# Shaping a minibinder against dihydroneopterin aldolase

The target is dihydroneopterin aldolase, or possibly one domain of it: MPTDAQNACFEAGIKFGSLYHQFAGTPVSPESADSLARAIEESIANQPYCEAVRVTIRRDELEAALEDATADYTELTGRFLDVEMDIEYEGTAVQTKMEMEDGYPLMKLVSVEE

We start from this 72-residue minibinder: QPPFEFDLNSFDLKLVEDEFKASISLLKTLIPGSISFDEIRSLASKLIRFVKATNGDLKITRAEFIEWVVSQ

Predicted starting complex, target first:
């Protein structure tokens, strides 16, 4: 039977993967970045076990990507995205954050508090 | 478009591939030792083949998924 820490890690991973699966590829501009970040947070924060979710879309990285482009938007990818997610499962809390590893977004465990 | 709301007590690995890779990463960091992204990708492939061979589809429960990952 899974432990509470294992269940919390499962929940964090599922929520992050769903976040990335659902929102990666969404058109985003420096002007729309903050609105999109808040929408992503709201889509996840109401889900069971989610204590907090913090999403930042890096406007400086968006501006750099658009520097000599003819378009004023790009597609949201992990390059532009910072995610931190705190999950509580049956009294056990885990803190997680997104890291890009070999061009792929993975959630990493920051801490476990039982 | 509504938030992510599917039931995680039983899920189809094909539909949630990114989700279970993220969960594999977090679950393996609870166990002593480090795991690389290549190892995570290998475990994900092994799990998919195992579930398909055993069940004839890609369905697995939450408990089965967690217990399988931890046992590897």
């Amino acid at each position: 039977m899974p432990t509470d820490a294992q269940n919390a890690c499962f929940e964090a991973g599922i929520k992050f993967g769903s976040l990335y699966h659902q929102f990666a590829g969404t058109p985003v501009s420096p002007e729309s970045a903050d609105s999109l970040a808040r929408a992503i947070e709201e889509s996840i924060a109401n889900q069971p076990y989610c204590e907090a979710v913090r999403v930042t879309i890096r406007r400086d990285e968006l501006e750099a990507a658009l520097e000599d482009a003819t378009a004023d938007y790009t597609e949201l990818t992990g390059r532009f995205l910072d995610v931190e997610m705190d999950i509580e499962y049956e009294g056990t809390a885990v803190q997680t954050k997104m890291e890009m590893e070999d061009g792929y977004p993975l959630m990493k465990l920051v801490s476990v508090e039982e | 478009q509504p938030p992510f709301e599917f039931d995680l007590n039983s899920f189809d690995l094909k539909l949630v591939e990114d989700e279970f890779k993220a969960s594999i990463s977090l679950l393996k960091t609870l166990i002593p030792g480090s795991i690389s992204f290549d190892e995570i990708r290998s475990l994900a492939s092994k799990l998919i083949r195992f579930v398909k061979a055993t069940n004839g589809d890609l369905k697995i429960t939450r408990a089965e998924f967690i217990e399988w990952v931890v046992s590897q």

The site combines a helix near the target's N-terminus, from Ala5 to His21, with strand residues including Thr96, Tyr104 and Leu106 to Leu109. The binder's first helix lies across both, while its third reaches the target's helix and its opening Met1 and Pro2. Every structure and binding effect here comes from computation, with nothing measured. Each step changes the working design, the best binder so far.

## The first helix and the target's helix and strands

We begin with p.Leu8Tyr + p.Leu27Phe, which is predicted to weaken binding. Binder Leu8 sits in a loop with no lasting target contact, while Leu27, in the first helix, rests against target Gln6. The variant cannot be placed reliably, so neither substitution can be singled out.

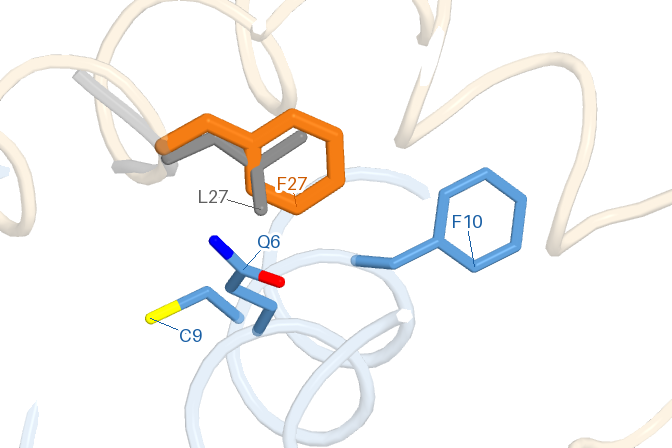
p.Leu27Phe near target Gln6, Cys9 and Phe10, with the old side chain gray, the new one orange and target residues blue. Throughout, dashed lines are the polar contacts of just the one model drawn; the text counts only contacts that most of the models share.

Next, p.Leu26Phe + p.Glu67Asp comes out behind in the prediction. Binder Leu26 nestles among target Cys9, Ala12, Thr96 and Met107 to Leu109; Glu67, in the third helix, hydrogen-bonds to the backbone of target Met1. The new pose is uncertain, and either the bulkier ring or the shorter acid could be responsible.

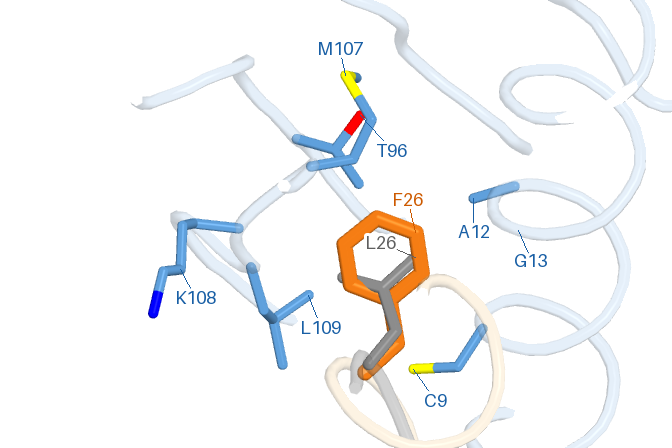
p.Leu26Phe among target Cys9, Thr96 and Met107 to Leu109.

On its own, p.Leu26Met is predicted to be neutral. Flexible and similarly hydrophobic, methionine keeps leucine's target partners except Ala12. The working design is unchanged.

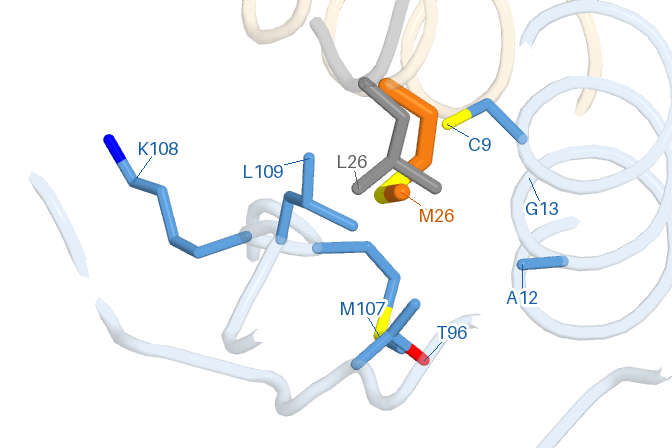
p.Leu26Met among target Cys9, Thr96 and Met107 to Leu109.

The pair p.Leu15Glu + p.Ser23Ala is predicted to improve binding. Binder loop residue Leu15 only grazes target His21, and glutamate makes no steady contact. At position 23, serine's hydrogen bonds to the backbone of target Phe10 and Ile14 give way to a methyl group against Phe10. Binder Arg62 gains a hydrogen bond to target Asn7, although Phe4 loses target Ile14, and Asp18 and Lys21 loosen from target Tyr104. Alanine may suit this nonpolar patch and favor the helix, but the credit belongs to the pair. We keep both.

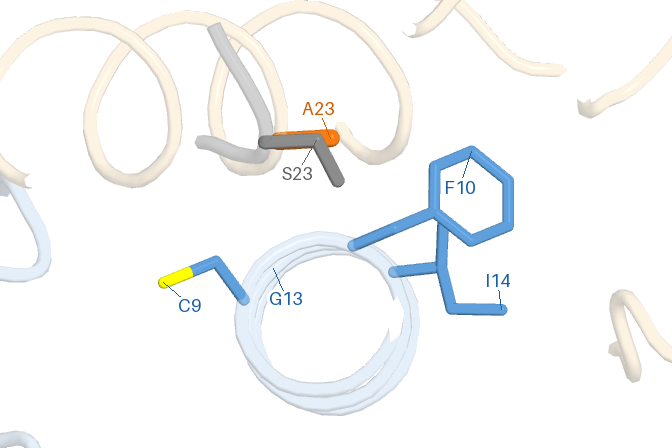
p.Ser23Ala facing target Cys9, Phe10, Gly13 and Ile14.

## The target's N-terminal end and neighboring groove

With p.Glu67Met, the prediction falls far behind. Binder Glu67 lies against target Pro2 and hydrogen-bonds to the Met1 backbone, a bond methionine is poorly suited to make. That loss may explain why no dependable pose emerges.

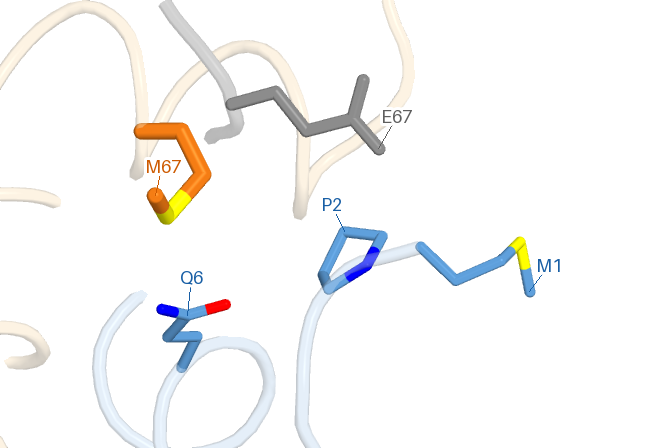
p.Glu67Met near target Met1, Pro2 and Gln6, with the variant laid onto the earlier pose.

Then p.Leu27Gln is predicted to be strongly deleterious. A polar amide replaces the leucine resting on target Gln6, and the binder's placement becomes doubtful. This spot probably prefers a nonpolar side chain.

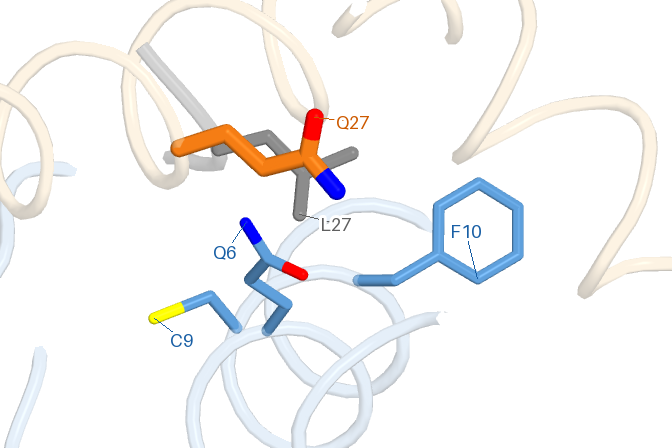
p.Leu27Gln beside target Gln6, Cys9 and Phe10.

Now p.Leu26Val is predicted to strengthen binding. Of leucine's target partners, valine retains only Cys9 and Met107. Yet other binder residues gain: Asp18 meets target His21, Ala23 target Gly13, and Leu27 target Cys9. Perhaps the smaller side chain lets the whole helix settle closer. Val26 joins the working design.

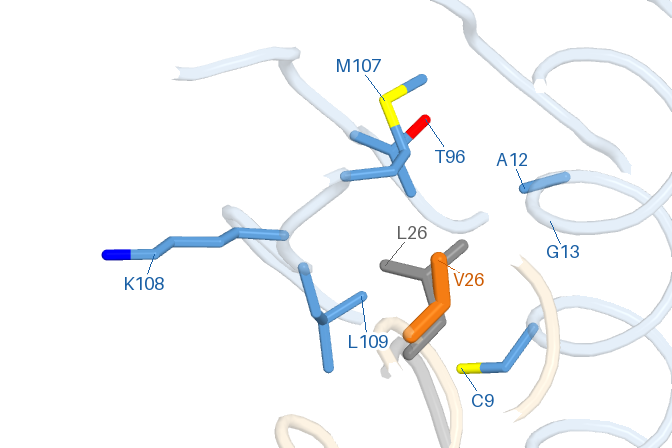
p.Leu26Val among target Cys9, Thr96 and Met107 to Leu109.

## Along the first helix and around its edges

The substitution p.Ser25Glu is predicted to impair binding severely. Glutamate preserves serine's hydrogen bond to the backbone of target Met107 and adds contact with target Tyr104 and Leu106. However, binder Asp18, Glu19 and Ile40 lose target His21, Ile14 and Leu106, respectively. The long, charged side chain may wedge the surfaces apart.

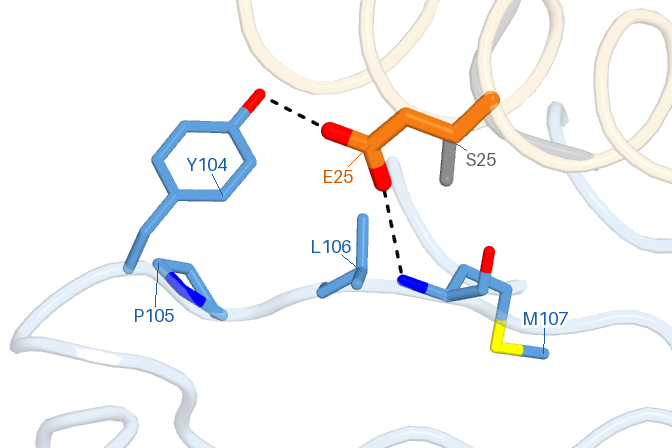
p.Ser25Glu beside target Tyr104 to Met107.

At the end of the first helix, p.Pro32Ser comes out ahead in the prediction. Neither residue touches the target consistently, and binder Asp18 loses a hydrogen bond to target His21, so the contacts do not explain the gain. Removing proline might relax the backbone. We carry Ser32 forward.

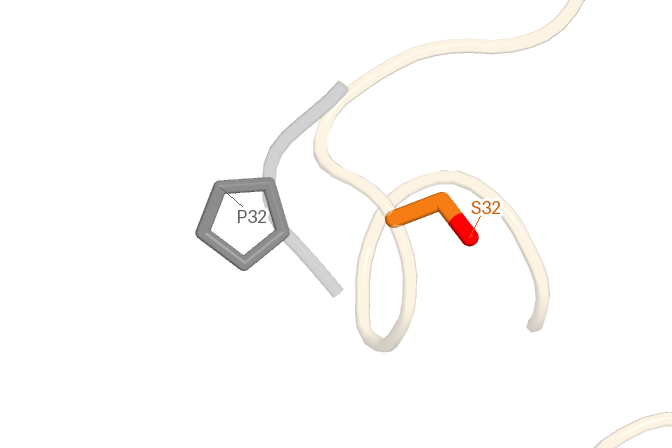
p.Pro32Ser, with no target residue close enough to draw.

In the binder's first strand, p.Phe11Trp is predicted to be deleterious. Phenylalanine meets target Phe10, whereas tryptophan finds no steady partner, and binder Glu19 loses target Ile14. The larger ring apparently fits less well.

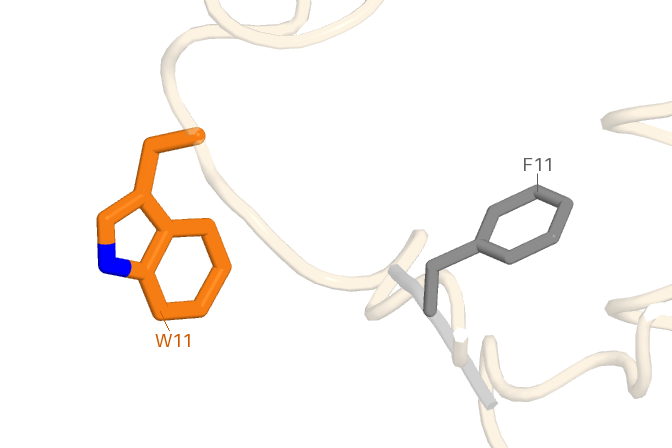
p.Phe11Trp, with the old binder laid onto the new pose and no target residue close enough to draw.

## The face of the target's helix

In the third helix, p.Ile66Gln is predicted to weaken binding greatly. Isoleucine bridges target Pro2, Gln6, Asn7 and Phe10; with glutamine, the pose is unreliable. Even amid polar residues, a hydrophobic side chain seems useful for covering the ring of target Phe10.

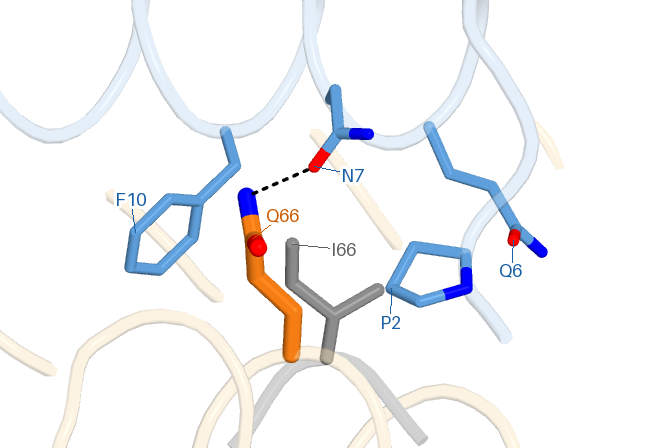
p.Ile66Gln among target Pro2, Gln6, Asn7 and Phe10.

For p.Glu19Gln + p.Lys21Glu, the predicted effect is neutral. Binder Gln19 keeps target Gly17 and Ser18 but loses Ile14, and position 21 gives up its faint touch on target Tyr104. Elsewhere, binder Phe4 gains target Phe10, and Lys14 and Glu15 gain target His21, while Glu67 loses its hydrogen bond and Val70 leaves target Gln6. These changes may cancel. Neither substitution is kept.

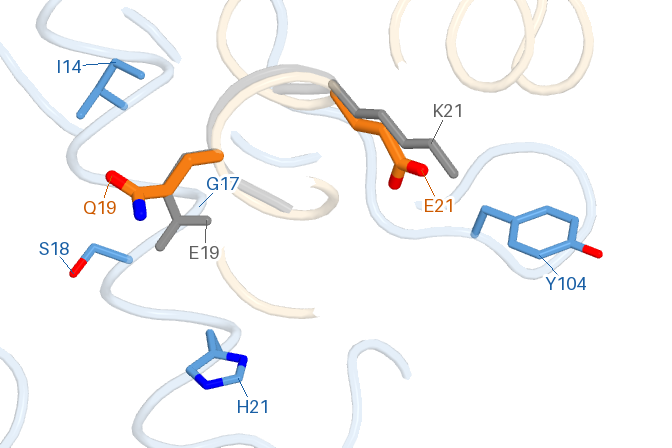
p.Glu19Gln + p.Lys21Glu near target Ile14, Gly17, Ser18, His21 and Tyr104.

The prediction puts p.Phe65Asp far behind. Binder Phe65 leans on target Phe10, and the aspartate variant has no trustworthy pose. A small acid is likely a poor partner for that ring, and might also disturb the binder's fold.

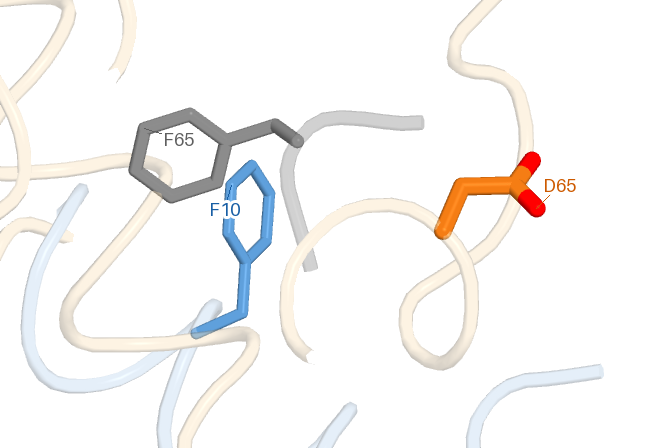
p.Phe65Asp beside target Phe10, with the variant laid onto the earlier pose.

## The groove and the third helix

Together, p.Ala22His + p.Val26Ile are predicted to impair binding. Binder Ala22 touches only target Gly13; histidine adds target Phe16, Tyr104 and Leu106, plus a hydrogen bond to the Met107 backbone. Ile26 adds target Ala12, Thr96 and Leu109. But binder Asp18 loses target Gly17 and His21, and Glu19 loses target Ile14. The combined bulk may lift the helix's near end.

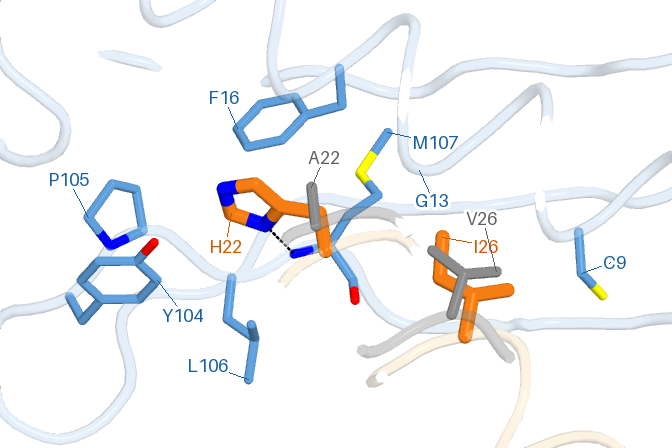
p.Ala22His + p.Val26Ile near target Cys9, Gly13, Phe16 and Tyr104 to Met107.

We then try p.Val26Phe + p.Leu30Val, predicted to be highly deleterious. Phenylalanine spreads across the groove, reaching target Phe16, while position 30 loses target Ala5, Gln6 and Leu109, keeping only Cys9. Despite new contacts around target Tyr20 and His21, binder Ala23 leaves target Phe10, Leu27 leaves target Cys9, and Glu67 loses its hydrogen bond. Crowding at 26, a gap at 30, or both could be the cause.

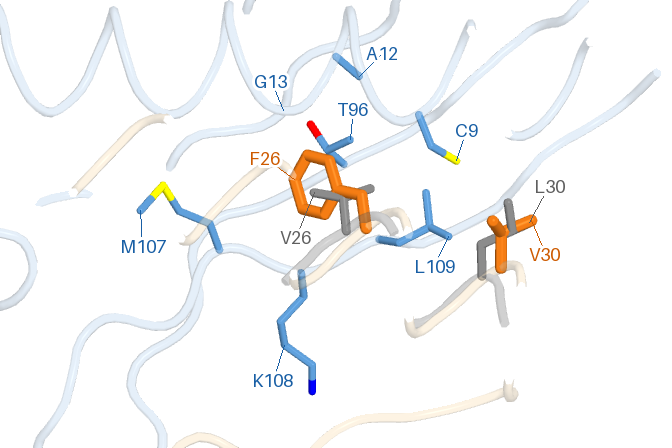
p.Val26Phe + p.Leu30Val near target Cys9, Thr96 and Met107 to Leu109.

With p.Ile66Val + p.Glu67Val, predicted binding weakens sharply. Val66 merely brushes target Phe10, and Val67 holds neither target Met1 nor Pro2. The binder shifts, costing Arg62 its bond to target Asn7 and Asp18 its contacts with target Gly17 and His21. The pair seems to unmoor the third helix, though their shares cannot be separated.

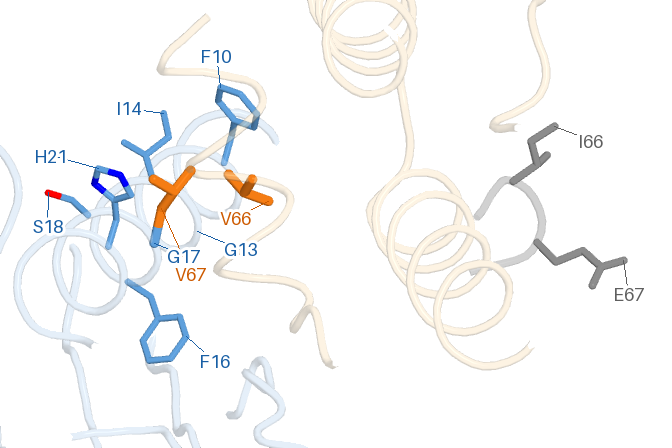
p.Ile66Val + p.Glu67Val, with the old binder laid onto the new pose, near target Phe10, Ile14 and Phe16 to Ser18.

## The interface as a whole

The best design carries p.Leu15Glu + p.Ser23Ala + p.Leu26Val + p.Pro32Ser: QPPFEFDLNSFDLKEVEDEFKAAISVLKTLISGSISFDEIRSLASKLIRFVKATNGDLKITRAEFIEWVVSQ

It comes out far ahead of the start in the prediction, with a confidently modelled interface.

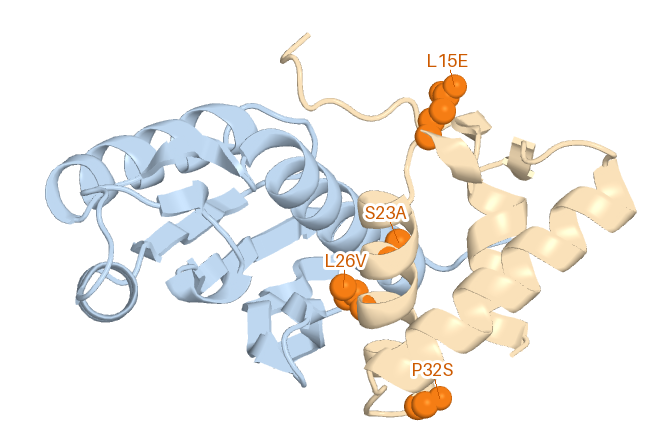
The final complex, with the target pale blue, the binder pale orange and the changed side chains as orange spheres.

So what does this target want? The predictions favor compact side chains where the binder's first helix meets the groove: valine at 26 and serine at 25, bonded to the backbone of target Met107. The favored design also has alanines at 22 and 23 and leucine at 30, though these are only tested in pairs. Binder Leu27 covers target Gln6 and Cys9, while Phe11, Phe65 and Ile66 give target Phe10 nonpolar company. Polar anchors complete the modelled interface: binder Glu67 bonds to the target's Met1 backbone, and Arg62, never varied, engages target Asn7 and Glu11.

The predictions argue against polar residues at 27, 65 and 66, tryptophan at 11, glutamate at 25 and giving up Glu67. They also caution against adding bulk in the groove, where extra local contacts repeatedly come with losses elsewhere along the helix.